# A nanobody against the bacterial XisI protein

Target, XisI: MDSTNNQLNQYRAIIEQTLTDIANYIPQDNEAPHKTLFDRNADSYGVIEVGWDDYHRVHQFIIHVELINGKVWVQADNTDLNVTRELERAGIPKSAIVLGFHSPSVRPFTEYAIA

Starting nanobody: QVQLVESGGGLVQAGGTLKLSCAASGSKREFYEMAWYRQAPGKQRELVASIIFTGKIEYADSVKGRFTISKDNAENTLYLRMNSLKPEDTAVYYCKATLVRRGEDYDYWGQGTQVTVSS

Backbone model:
Amino acid sequence: MDSTNNQLNQYRAIIEQTLTDIANYIPQDNEAPHKTLFDRNADSYGVIEVGWDDYHRVHQFIIHVELINGKVWVQADNTDLNVTRELERAGIPKSAIVLGFHSPSVRPFTEYAIA
Amino acid sequence: QVQLVESGGGLVQAGGTLKLSCAASGSKREFYEMAWYRQAPGKQRELVASIIFTGKIEYADSVKGRFTISKDNAENTLYLRMNSLKPEDTAVYYCKATLVRRGEDYDYWGQGTQVTVSS
């Protein structure tokens, strides 16, 4: 339906802008900068750290967010910020956010959606 | 240690203009948020205007269209330009800056600058 598709596109835009703003804000190592990876077809959105720490390979997601069944899943947040709070501040309601980094048994004790 | 020093307050007649400044020092990281608050006698401190790290600005309804917040990143200074001042704008104006670490807010406040608007 048109209103549902508009909401999903709004969520996608919020996720992309929020992750971009965070990637630009958080401190970066010159040797391992932060990059965004956005896939609207899979509805998978990330900020990845890519580079080297001396001779050690650095290659990992520091933020990972997915859009699953109309809900925004925060799968990983390895930042000093609170990605969930930034998504809420940008207009995604708590009822549309799932804390994917919590096990299903923990989620009912949060203010967010269970699934 | 973060320090915030406000200036630019004073006495002004209704309809007048003032520009407040808040010089920030003591942080190596960009502030998550900087804001102006005000407190009139007998009232609670209230938000006047804020700007966050994304560049998003918010104003209290009572000042929209009259006040302008801006930030000079090169001088690490927050400004509030106040036009069309009213006696109701009389208050102590406080600068607030916020850092976020591990998801927690750390707020810093200036000592405030008095703004008095006479009728």

## The site

The nanobody meets a surface of mixed character. Target helices supply I22 and Y25, the acids D21 and E86, and the bases R85 and R89, while a target loop adds D80 and L81. The binder's Y32 (CDR1) and F53 (CDR2) lie across the helices, and CDR3 runs along the loop. Residues are numbered sequentially along each chain, not by an antibody scheme.

The structures and binding effects described here are all computed, and none has been measured. Each variant is built on, and compared with, the best design so far, called the incumbent.

## CDR2, CDR3 and their neighbours

With I52→Y + F53→R + V100→T + D105→Y, predicted affinity falls steeply. No reliable pose emerges, so new contacts cannot be read. In the starting design, F53 rests against target D21, I22, Y25, L81 and E86, I52 against R89 and V100 against L81, while D105 pairs with R85. Losing the aromatic ring and the salt bridge could both be costly.

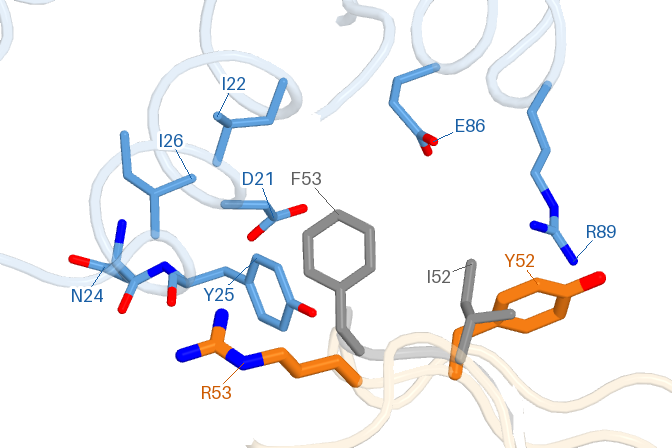
F53→R and I52→Y, laid onto the earlier pose near target I22, Y25 and R89, with old side chains gray, new ones orange and target residues blue. Each close-up shows one of several predicted models, with close polar atoms joined by dashes; only those that persist from model to model count as bonds in the text.

The CDR3 pair V100→T + G103→K scores above the starting design and becomes the incumbent. Threonine keeps valine's contact with target L81. G103 offered only a backbone hydrogen bond to target D80; lysine retains it, adds a salt bridge to D77 and hydrogen-bonds to the backbone of D77, T79 and L81. An amine suits this acidic loop and probably explains the gain, which comes despite binder E33 losing its salt bridge to target R89.

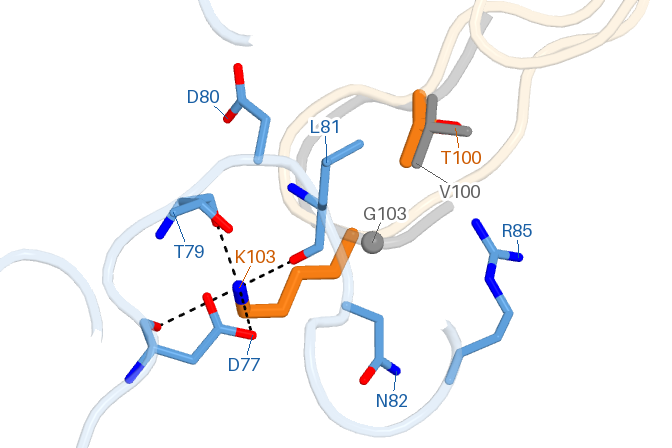
G103→K and V100→T beside target D77, T79, D80 and L81.

F31→I + T54→N + G55→N + R102→E is predicted to be deleterious. Position 31 still grazes target Y25, 54 still rests on D21, 55 stays clear of the target and 102 keeps its backbone bond to D80. Elsewhere, binder F53 loses target L81 and CDR1 loses contacts with Y25 and P27, suggesting a small shift in how the loops sit.

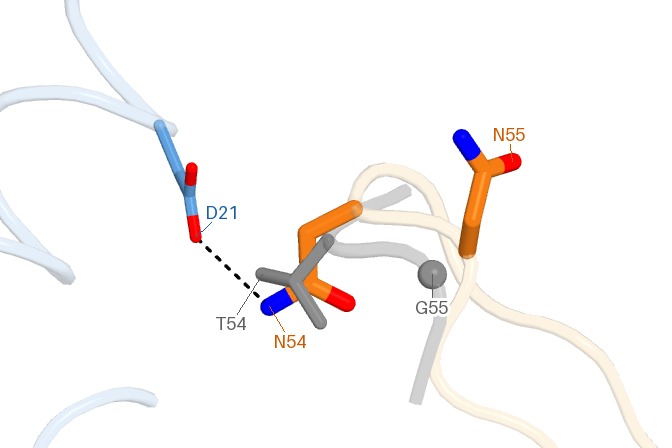
T54→N and G55→N near target D21.

Predicted affinity falls with E30→R + I52→L + G55→N + K103→G. In CDR1, arginine keeps the contacts with target Y25 and adds a bond to the N24 backbone. In CDR2, leucine still meets target R89 and N55 makes no lasting contact. Glycine at 103 gives up the whole lysine network around target D77, the likeliest cause of the loss.

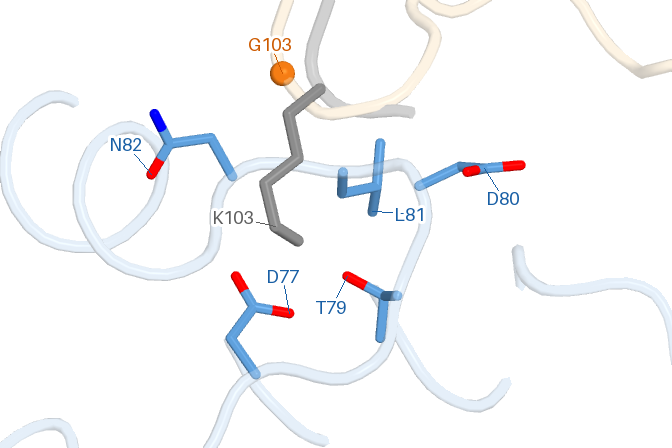
K103→G beside target D77, T79, D80 and L81.

## CDR1 and the aromatic contacts

R29→G + F31→R + R101→N + R102→N scores far below the incumbent, and its placement on the target is uncertain. Previously, R29 lay against target P27, F31 brushed Y25, and R101 and R102 flanked D80. Removing three arginines near an acidic loop may matter, as may a more flexible CDR1, but these effects cannot be separated.

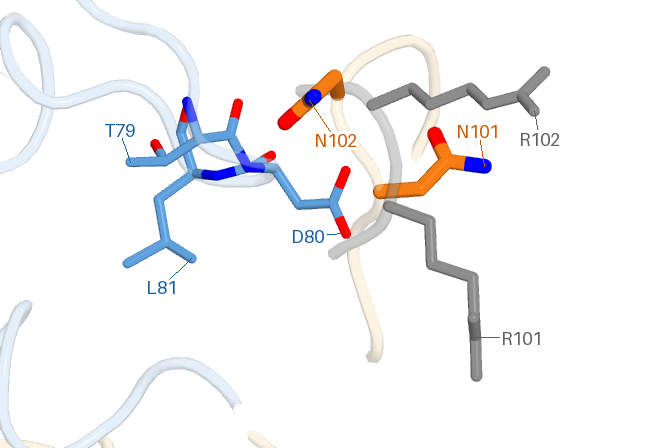
R101→N and R102→N, laid onto the earlier pose near target T79, D80 and L81.

A large drop in predicted affinity follows E30→F + F31→A + E33→T + F53→L. The complex cannot be modelled with confidence. F31 and E33 were marginal contacts, whereas E30 held target Y25 and F53 spanned the patch around I22, Y25 and L81. Leucine is hydrophobic too, but may lack the breadth to cover that patch.

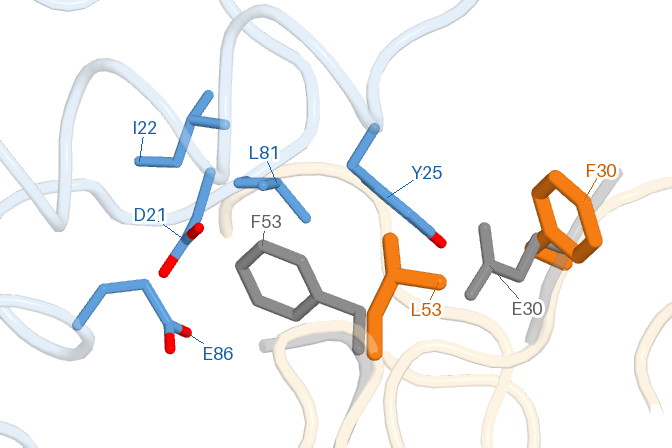
F53→L and E30→F with target D21, I22, Y25, L81 and E86.

Two CDR1 mutations, E30→I + Y32→Q, are predicted to be strongly deleterious. Isoleucine preserves the backbone bond and packing with target Y25. Y32, however, had lain against target L81, R85 and E86 and hydrogen-bonded to R85, E86 and R89. Glutamine reaches only Y25 and L81. Its withdrawal from the charged helix probably outweighs the new polar contacts that binder E33 and T100 make there.

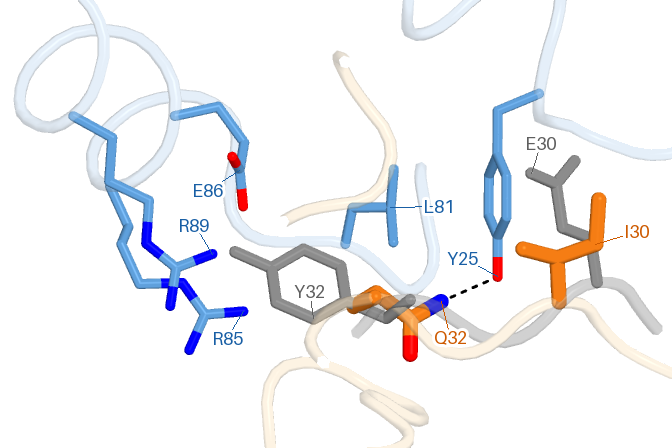
Y32→Q and E30→I among target Y25, L81, R85, E86 and R89.

R29→V + Y32→F + I52→L + K56→L also scores far below the incumbent, leaving no dependable pose. Phenylalanine keeps the ring at 32 but lacks the hydroxyl that bonds to the target helix. The variant also alters R29, which touched target P27, and I52 and K56, which both engaged R89, so the hydroxyl is only one suspect.

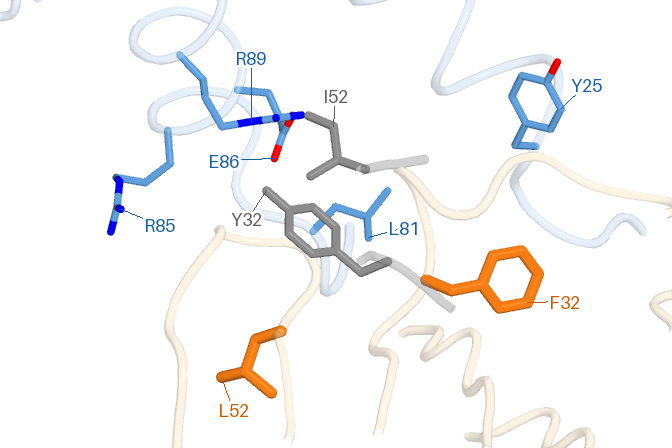
Y32→F and I52→L near target L81, E86 and R89.

For F31→W + F53→L, predicted affinity falls sharply. Again the binding geometry is unresolved. F31 only skimmed target Y25, so the loss of F53's broad contact is the simpler explanation, although a bulky tryptophan could also disturb CDR1.

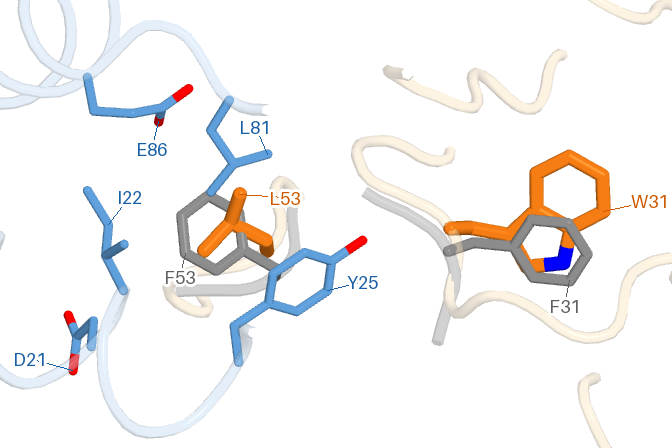
F53→L and F31→W near target I22, Y25 and L81.

## The rim of the interface

E30→P + R101→I is predicted to be beneficial, and both mutations are carried forward. Proline keeps the backbone bond and packing with target Y25, while isoleucine in CDR3 remains as marginal to D80 as arginine was. Binder R29 trades its contact with target P27 for a salt bridge to D80, and Y32 loses a backbone bond to Y25. Proline may steady CDR1 in a useful shape, but neither mutation is tested alone.

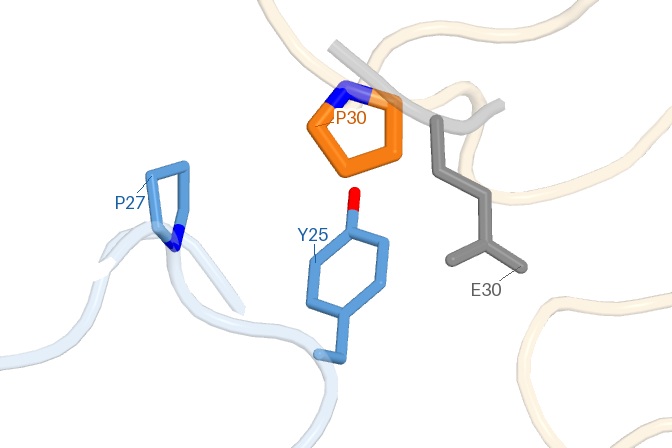
E30→P beside target Y25 and P27.

I52→S + R102→E is neutral in prediction, so the incumbent stays. Serine gives up the CDR2 contact with target R89, and glutamate keeps the bond to D80. That bond uses the binder's backbone, which may explain why a charge reversal is tolerated beside an acid.

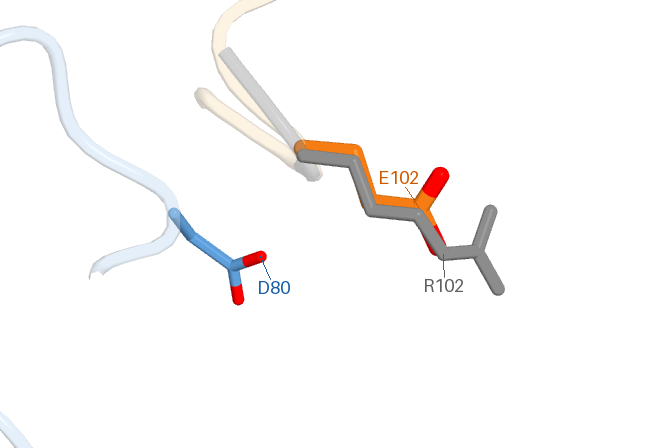
R102→E beside target D80.

Predicted affinity rises with F31→I + I52→S + K56→A + R102→E, making this the new incumbent. S52 and E102 behave as before, I31 still brushes target Y25, and alanine removes K56's faint contact with R89. Comparison with the previous variant points to F31→I, K56→A or both. No new contact explains the gain, though removing a lysine near a target arginine might ease repulsion.

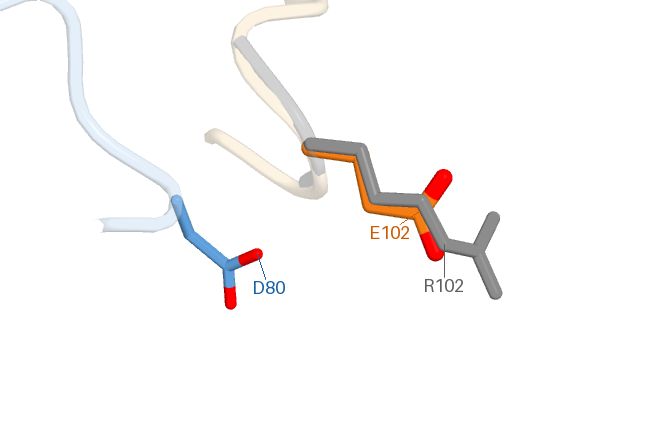
R102→E next to target D80.

In CDR3, I101→W + E102→S scores below the incumbent. Tryptophan presses against target D80, which isoleucine hardly reached, and serine keeps the backbone bond. The added contact brings no net benefit, perhaps because a large ring shields the carboxylate from water without pairing with its charge.

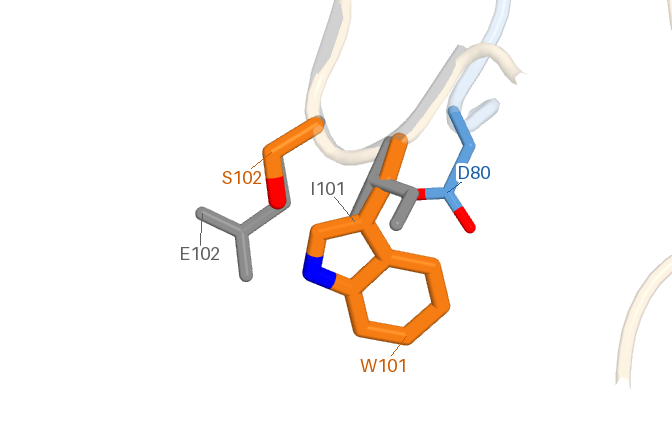
E102→S and I101→W beside target D80.

## Around target Y25 and the charged helix

P30→R + I57→K + T100→V + K103→G lowers predicted affinity greatly. Arginine adds hydrogen bonds to the target backbone at N24 and Y25 but lacks the contact proline now makes with P27. Position 57 in CDR2 stays off the target, and valine meets L81 as threonine did. Glycine again forfeits the lysine network at target D77, probably a substantial part of the cost.

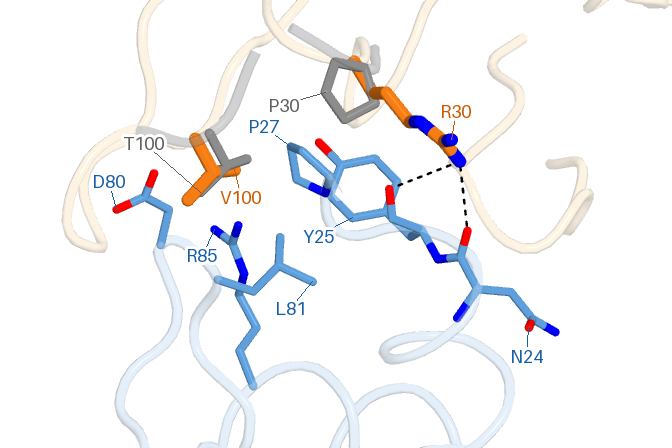
P30→R and T100→V with target N24, Y25, P27 and L81.

T54→I + D105→E is predicted to be highly deleterious. Isoleucine still rests on target D21. The longer acid in CDR3 pairs with both target R85 and R89, where aspartate reached only R85, and binder K103 gains contacts too. These additions do not explain the result. Possible costs include placing a nonpolar side chain against D21 or straining CDR3.

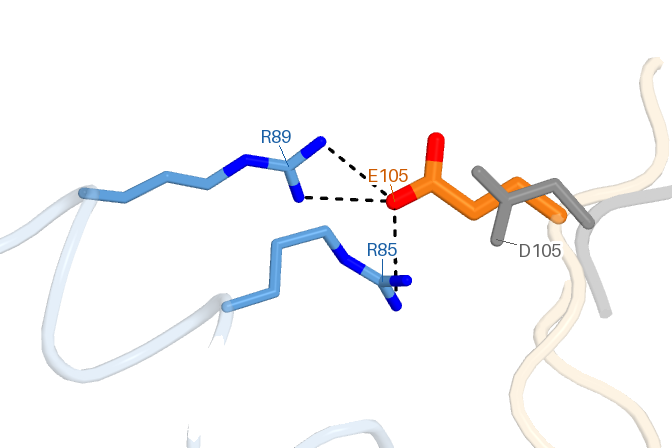
D105→E facing target R85 and R89.

With I31→L + Y32→D, the variant scores well below the incumbent, by a wide margin, and has no trustworthy pose. Position 31 was peripheral, but Y32 covered target L81 and E86 and bonded to E86 and R89. Aspartate is probably too short to replace it and would bring negative charge toward E86.

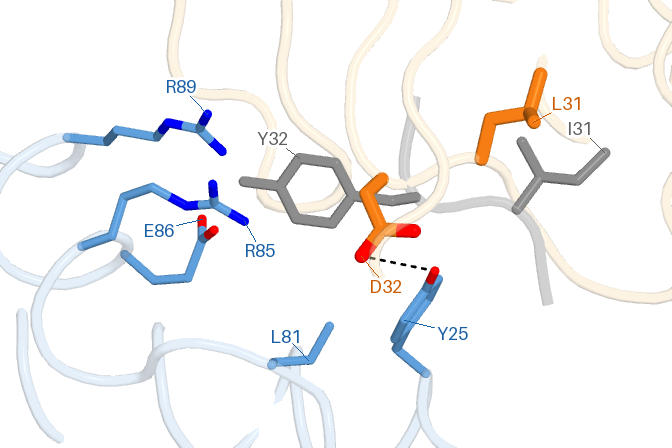
Y32→D and I31→L near target Y25, L81, E86 and R89.

Predicted affinity falls markedly for P30→R + E102→G. Arginine again bonds to the target backbone at N24 and Y25 while giving up P27, and glycine preserves the bond to D80. Binder Y32 even gains packing against target R89. The contacts explain little of so large a loss; exchanging proline and introducing glycine may loosen both CDR1 and CDR3.

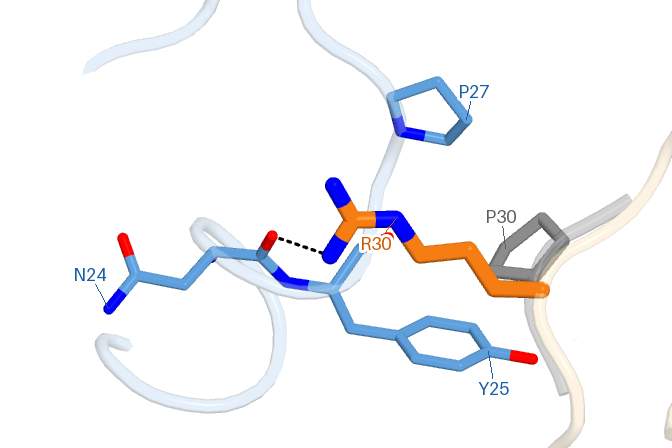
P30→R beside target N24, Y25 and P27.

## What the target favors

The best design carries E30→P + F31→I + I52→S + K56→A + V100→T + R101→I + R102→E + G103→K. It scores far above the starting nanobody, and its interface is modelled with confidence.

Best design: QVQLVESGGGLVQAGGTLKLSCAASGSKRPIYEMAWYRQAPGKQRELVASISFTGAIEYADSVKGRFTISKDNAENTLYLRMNSLKPEDTAVYYCKATLTIEKEDYDYWGQGTQVTVSS

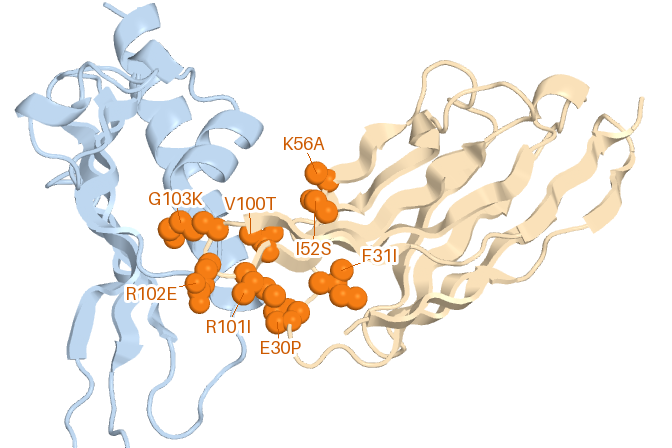
The final complex, with the target pale blue, the binder pale orange and side chains that differ from the start as orange spheres.

The predictions favor two aromatic anchors on the binder: phenylalanine at 53 over target I22, Y25 and L81, and tyrosine at 32 to combine packing with hydrogen bonds to target E86 and R89. They also favor lysine at 103, reaching target D77 and the neighbouring loop backbone. Around these, the preferred design has proline at 30 against target Y25 and P27, threonine at 54 against D21, threonine at 100 against L81, and salt bridges from R29 to target D80 and from D105 to target R85. Binder positions 52 and 102 appear more tolerant, accepting serine and glutamate respectively.

The predictions disfavor variants that replace Y32 or F53, return 103 to glycine or put arginine at 30. Extra contacts, such as those of W101 or E105, do not by themselves signal better predicted binding. Since every variant combines mutations, these preferences for single positions remain inferences.